# Fitting a nanobody to the helices and strand of nuclear transport factor 2

This site on nuclear transport factor 2 poses a mixed chemical problem. Its helices offer hydrophobic side chains among polar ones, a strand offers backbone hydrogen bonds, and the N-terminal loop carries both kinds of charge. A binder has to cover the nonpolar surface without leaving buried polar groups unpaired.

Target sequence: MGDKPIWEQIGSSFVQHYYQLFDTDRTQLGAIYIDASCLTWEGQQFQGKAAIVEKLSSLPFQKIQHSITAQDHQPTPDSCILSMVVGQLKADEDPIMGFHQMFLLKNINDAWVCTNDMFRLALHNFG

Starting nanobody: QVQLVESGGGVVQPGRSLRLSCAASGFTDSNNLMGWYRQAPGKQRELVASIWSKGSDTNYADSVKGRFTISRDNSKNTMYLQMNSLKPEDTAVYYCAKLGFKDNLLYQYWGQGTQVTVSS

Predicted starting complex, target first:
């Protein structure tokens, strides 16, 4: 319980905020991406902040809630943070679905931004 | 402009005490985590203690539990580390750090560090 490394504090804080913002107003997620960012959403790539925000804003649901089951964070050799999330989401009245998402976080001008983002719905349900 | 300025470091004998201070300026966030980290020569920077903006949620490294106490005074935007029963193993540069949100971005700031040397 004692020591939590800095990359875990940064990664978990980012991930918690990301889904809170996503679930309340995903149109505001542009702040966390940069022009160099890339999103892969279910195998389809979106390059740059504008394309990423457009994709997320156009997703076909009105309400969504993410629930994190597990998360892992690693420092990279070049001082980024790799964050992996496994969880469940409920969009509108659809059945609860599992998902996986990975973020690469980079510190630019004292702020942690997401340069790479990969999302997939889980192929299997978790028990 | 955001700044974190540490003070209170020095050279002391084992068993003595020091109190570190970290004055923070340029912040407007109400919900943040502040902490003390230390780095000894040839070692990685490690968490010593952290404290949430509410002041009641604290976390300590096992190596300092019972000897160190972290606190903060939000009215002065200042965080403190009371270091009692100091040991040679506590010798390090101590850094103040702040992790907080501004405009939906997670910001991380570090101070310049203050040297603590515990030697006979």
């Amino acid at each position: 319980m004692g020591d939590k490394p800095i990359w875990e504090q940064i990664g978990s804080s980012f991930v918690q905020h990301y889904y809170q913002l996503f679930d309340t107003d995903r149109t505001q997620l542009g702040a966390i991406y940069i022009d160099a960012s890339c999103l892969t959403w279910e195998g389809q790539q979106f390059q740059g902040k504008a394309a990423i925000v457009e994709k997320l804003s156009s997703l076909p649901f009105q309400k969504i809630q993410h629930s994190i089951t597990a998360q892992d964070h690693q420092p990279t050799p070049d001082s980024c943070i790799l964050s992996m999330v496994v969880g469940q989401l409920k969009a509108d009245e659809d059945p609860i679905m599992g998902f996986h998402q990975m973020f690469l976080l980079k510190n630019i001008n004292d702020a942690w931004v997401c340069t790479n983002d990969m999302f997939r719905l889980a192929l299997h349900n978790f028990g | 402009q955001v700044q974190l300025v540490e003070s209170g470091g020095g050279v002391v004998q084992p068993g003595r005490s020091l109190r570190l201070s970290c004055a923070a300026s340029g912040f407007t966030d109400s919900n943040n985590l502040m902490g003390w980290y230390r780095q000894a020569p040839g070692k990685q920077r490690e968490l010593v203690a952290s404290i949430w903006s509410k002041g009641s949620d604290t976390n300590y490294a096992d190596s300092v539990k019972g000897r160190f106490t972290i606190s903060r005074d939000n009215s002065k935007n200042t965080m403190y580390l009371q270091m009692n029963s100091l040991k040679p193993e506590d010798t390090a540069v101590y850094y103040c750090a702040k992790l907080g949100f501004k405009d939906n971005l997670l910001y991380q700031y570090w101070g310049q560090g203050t040297q603590v040397t515990v030697s006979s």

Every structure and effect on binding here is computed, not measured. Numbering is sequential along each chain and follows no antibody scheme. Each variant edits the incumbent, the best binder so far.

At the start, CDR3 supplies most of the interface, with binder L106 and Q108 bonding backbone to backbone with target W112 and D110, respectively. Outside this loop, binder L33 and Y37 rest on target Q9 and I6.

## CDR3 along the target strand

Q108→Y yields a binder predicted to grip the target less firmly than the incumbent. Tyrosine reaches target I6 but gives up the backbone bond to target D110. Binder N59 gains target D3, while binder N104 loses its bond to target H17 and binder L105 leaves target I32. The new packing apparently does not repay these losses.

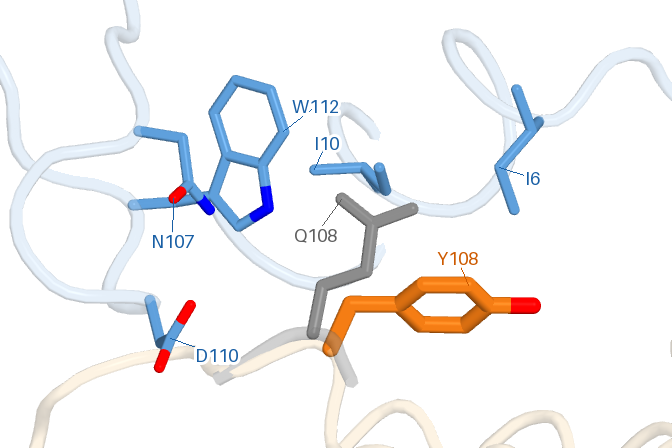
Q108→Y near target I6 and D110, with the old side chain gray, the new one orange and target residues blue. Here and below, any dashes link polar atoms that lie close in one sampled model; the text counts only contacts that most of the models share.

For N104→G/Y107→F, the predicted effect on binding is unfavorable. Glycine removes a side chain that touches target L21 and hydrogen-bonds to target Q28, while phenylalanine strips the hydroxyl from a ring lying on target D110 and A111. The variant cannot be placed reliably, so its contacts are unknown.

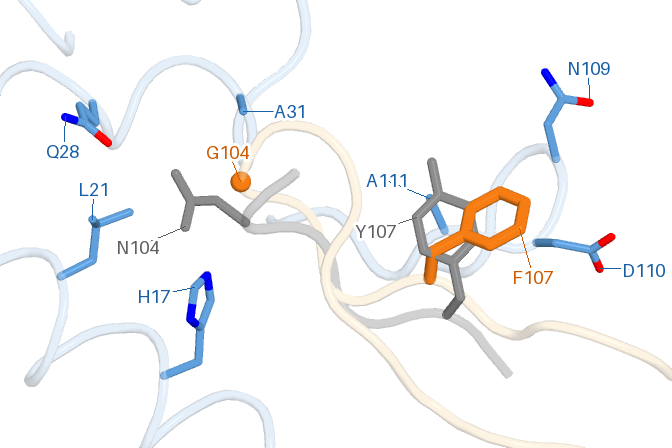
N104→G/Y107→F with target L21, Q28, D110 and A111.

On N104→G/Y109→W, the computed verdict is strongly unfavorable. The same asparagine disappears, and a larger ring replaces binder Y109, which has no stable target contact. The pose is again uncertain. Glycine may loosen the loop, but neither variant isolates it.

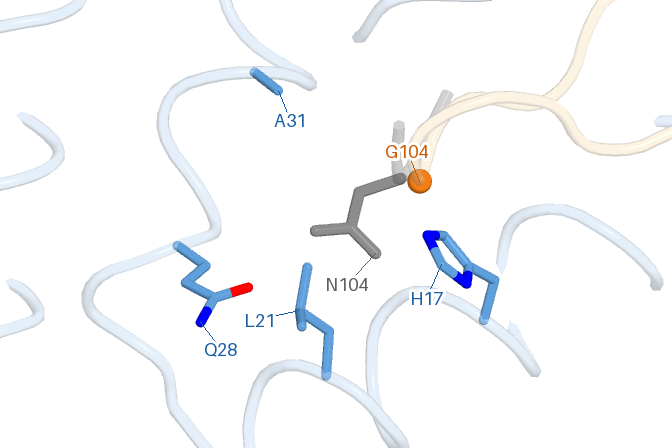
N104→G with target H17, L21 and Q28.

L106→V/Y107→G gives a binder expected to hold far less firmly than the incumbent. Binder L106 normally nestles against target S13, F14 and W112. Valine shortens that reach, and glycine deletes the neighboring ring. Lost packing is a plausible cause, though no dependable structure confirms it.

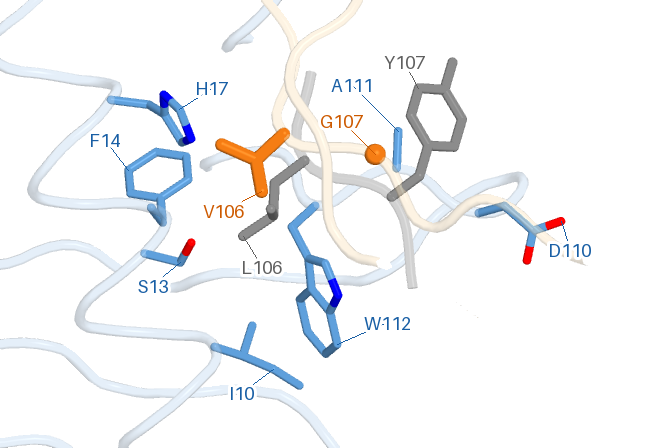
L106→V/Y107→G with target S13, F14, A111 and W112.

The modelled effect of L105→W/Y107→W on binding is strongly unfavorable. Binder L105 sits against target A31, I32 and A111, sharing the last with binder Y107. Two indoles may overcrowd this patch, but their placement is unresolved.

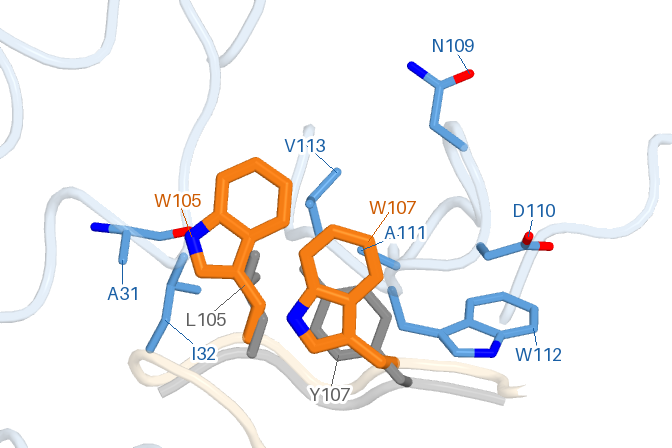
L105→W/Y107→W with target A31, I32 and A111.

For L99→D/L105→G, the binding prediction comes out strongly unfavorable. Aspartate brings charge where leucine covers target I10, and glycine removes the side chain that meets target A31, I32 and A111. No trustworthy pose emerges, and either loss of hydrophobic surface could be responsible.

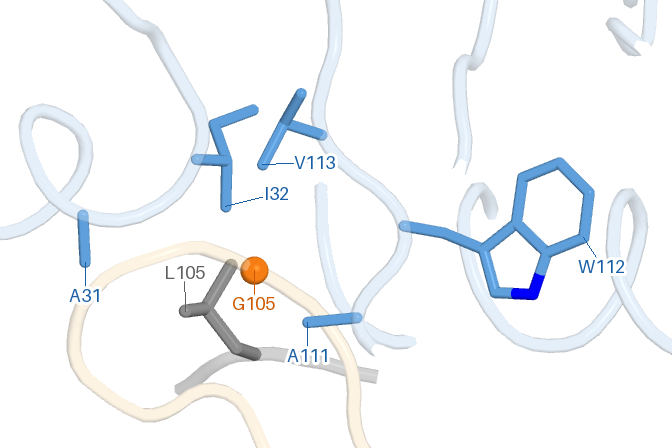
L105→G with target A31, I32 and A111.

## The helical face and its margins

L99→I/L106→I yields a weaker predicted grip than the incumbent's. Binder I99 still touches target I10. Binder I106 keeps target S13, F14 and the backbone bond to W112, but no longer packs against that tryptophan. Since these are isomer swaps, the position of the branch seems to matter at one or both sites.

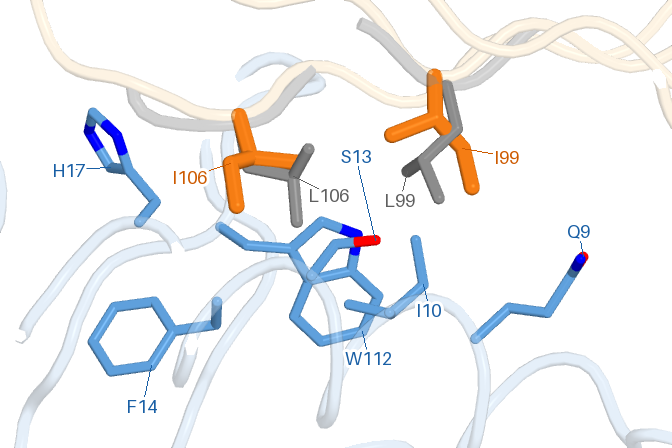
L99→I/L106→I with target I10, S13, F14 and W112.

N59→W/L99→Y has essentially no computed effect on binding. Binder position 59, previously without a lasting contact, now lies on target K4 and P5. Binder Y99 keeps target I10 and, like binder L33, gains target I6. However, binder N104 loses its bond to target H17, and binder L106 leaves target S13 and F14. Gains and losses appear to cancel.

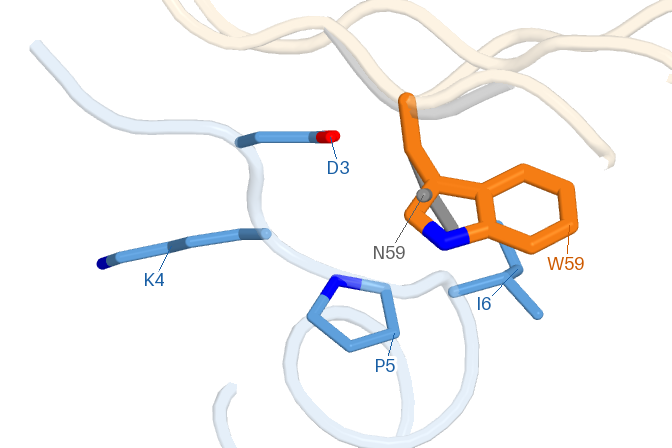
N59→W near target K4 and P5, with the old binder laid onto the new pose.

The call on N104→R is neutral for predicted binding. Arginine preserves the hydrogen bonds to target H17 and Q28 and the contact with target L21, suggesting that another polar side chain can do this job. Added packing on target Q28, and between binder S56 and target M1, brings no clear benefit.

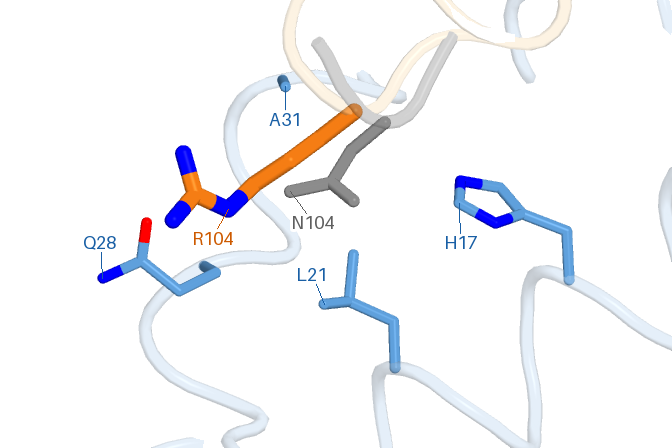
N104→R with target H17, L21 and Q28.

L99→F/L105→Y produces a binder modelled to grip far less firmly. Rings replace the leucines facing target I10 and the target patch around A31, and no reliable complex results. Because position 99 accepts tyrosine in another pairing, crowding at 105 is the likelier explanation, though unproven.

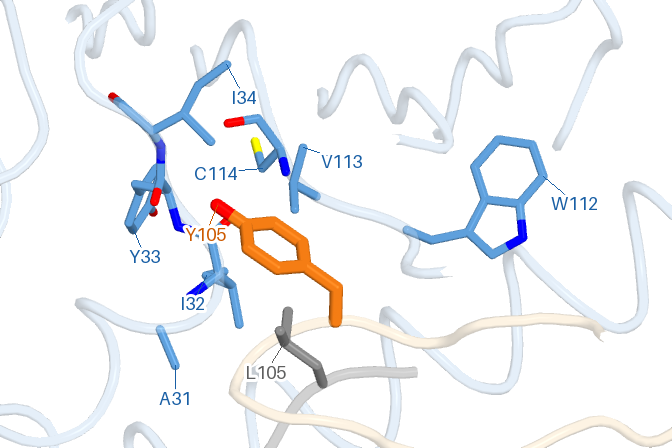
L105→Y near target A31, I32 and V113, with the variant laid onto the earlier design's pose.

The expected effect of L106→F on binding is unfavorable. The ring keeps target S13, F14 and the backbone bond, but trades packing on target W112 for H17. Binder L99 loses target I10 and binder Y107 loses target D110, although binder L33 and N104 gain packing on target I6 and H17. The extra bulk may displace the loop.

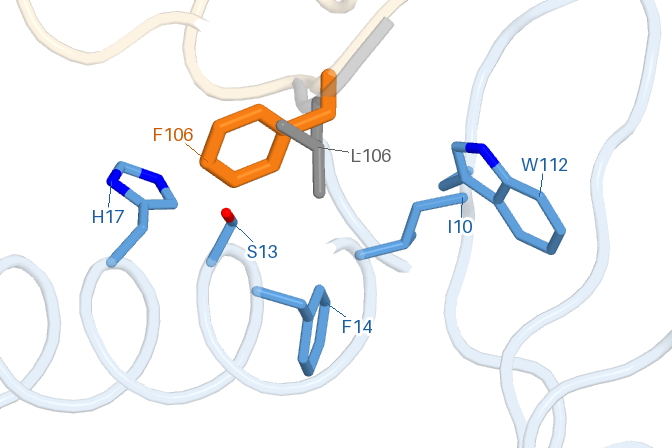
L106→F with target S13, F14, H17 and W112.

For F101→V, the computed verdict on binding is strongly favorable, and this variant replaces the starting design as incumbent. Both side chains touch target H17. The gains lie elsewhere: binder L33 reaches target I10, and the backbone of binder D57 bonds to target Q9. The smaller side chain plausibly lets the other loops settle against the helix.

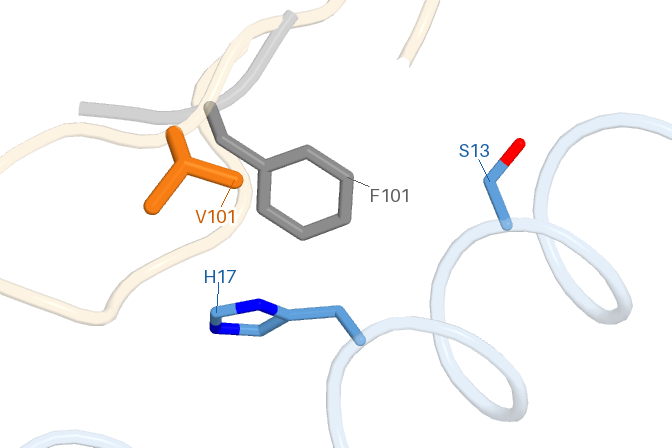
F101→V with target S13 and H17.

## The N-terminal edge and the loop flanks

W52→E/Y107→R yields a binder predicted to grip more firmly, and both edits pass into the new incumbent. Binder W52 lies on target Q9 and S13, whereas glutamate keeps Q9 and forms a salt bridge with target K4. Arginine retains the tyrosine's contact with target A111, and binder T58 gains a bond to the backbone of target G2. Charge pairing is an attractive explanation, but neither edit is tested alone.

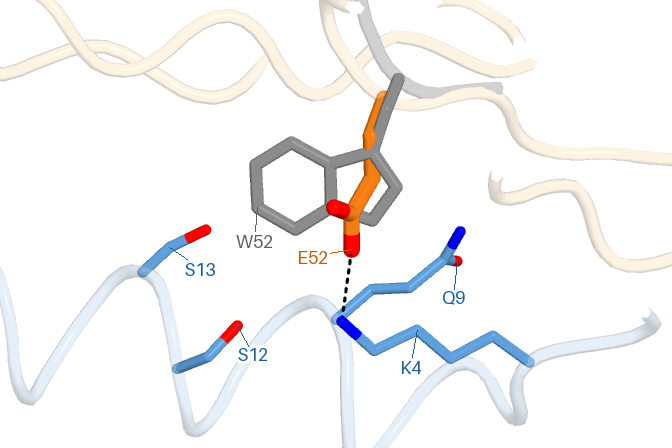
W52→E with target K4, Q9 and S13.

The predicted effect of D29→F/Q108→W on binding is about nil, so neither edit is kept. Binder position 29 makes no steady contact in either form. Tryptophan adds target I10 and, unlike the earlier tyrosine, preserves the backbone bond to target D110. Binder R107 gains target N109 and D110, perhaps offsetting the polar links lost from binder N31 to target S13 and from binder D57 to target K4 and Q9.

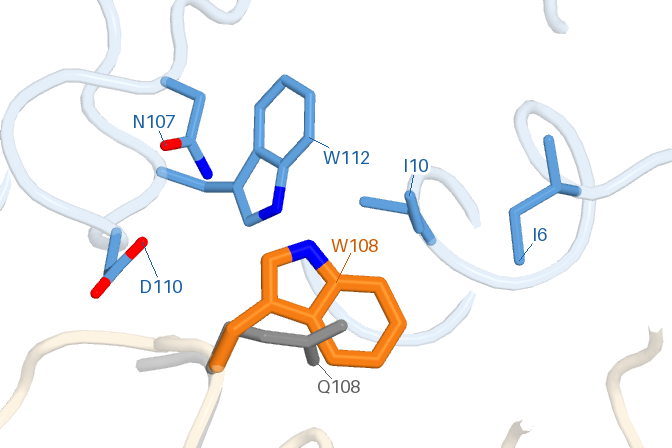
Q108→W with target I10 and D110.

## Around target H17 and A111

On V101→A/L106→F, the binding prediction is unfavorable. Alanine only grazes target H17, which the ring at 106 now reaches. Binder N59 loses target P5, while binder E52 and R107 add contacts. Since L106→F is also unfavorable alone, the cost of alanine remains uncertain.

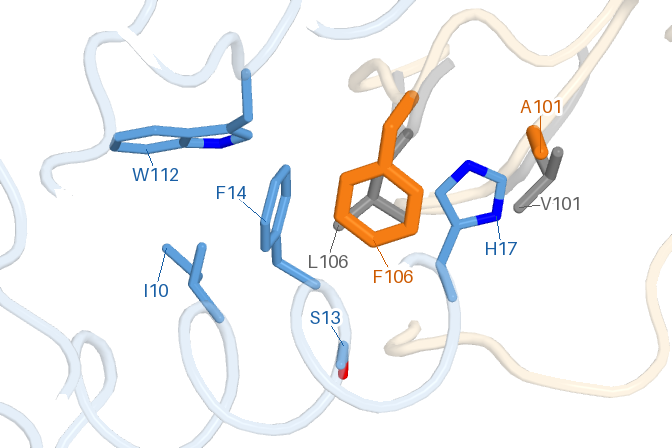
V101→A/L106→F with target S13, F14 and H17.

S30→T/L105→I gives a binder expected to hold about as firmly as the incumbent, which stays. Serine brushes target Q16, and threonine only brushes target Q16 and Q20. Isoleucine keeps target A111 and adds A31, suggesting that this patch tolerates another aliphatic shape of equal size.

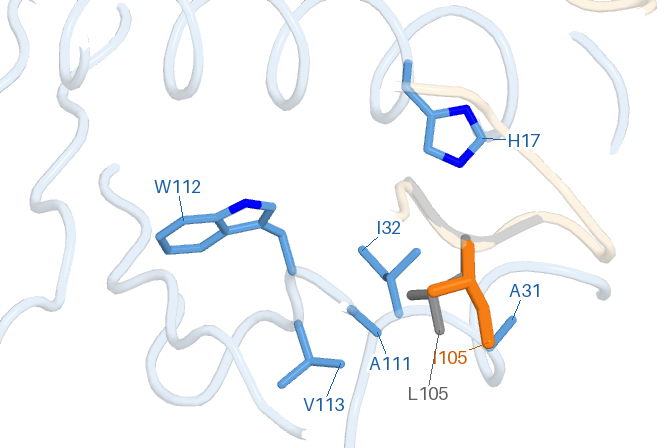
L105→I with target A31 and A111.

## The whole interface

The best design overall carries W52→E/F101→V/Y107→R and is predicted to bind far better than the start, with a confidently modelled interface.

Final sequence: QVQLVESGGGVVQPGRSLRLSCAASGFTDSNNLMGWYRQAPGKQRELVASIESKGSDTNYADSVKGRFTISRDNSKNTMYLQMNSLKPEDTAVYYCAKLGVKDNLLRQYWGQGTQVTVSS

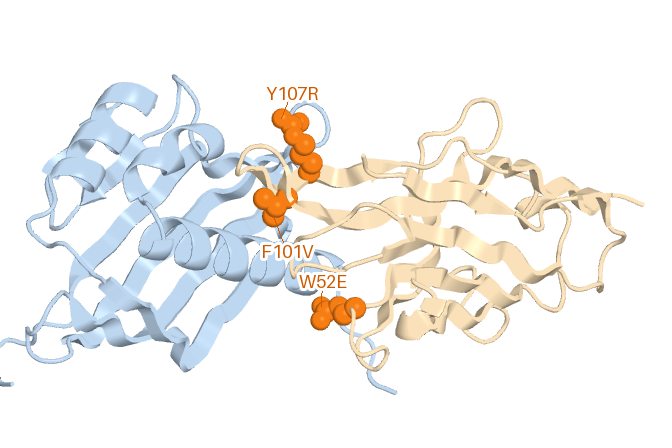
The final complex, with the target pale blue, the binder pale orange and side chains that differ from the start as orange spheres.

The predictions favor a CDR3 that pairs its backbone at 106 and 108 with target W112 and D110 and presents moderately sized aliphatic side chains. That means leucine at binder 106, leucine or isoleucine at 105, and valine at 101, the only edit that helps in isolation. Binder L99 covers target I10, while position 104 accepts asparagine or arginine.

Around this core, they favor complementary polar groups. Binder E52 and D57 pair with target K4, and binder K65 with target D3. Binder R107 lies on target A111, with its merit known only alongside E52.

The predictions argue against phenylalanine at binder 101 or 106 and tyrosine at 108. Paired edits also cast doubt on glycine at 104, 105 or 107, rings at 105, aspartate at 99 and β-branching at 106. Added bulk deserves caution wherever a new contact comes at the expense of existing ones.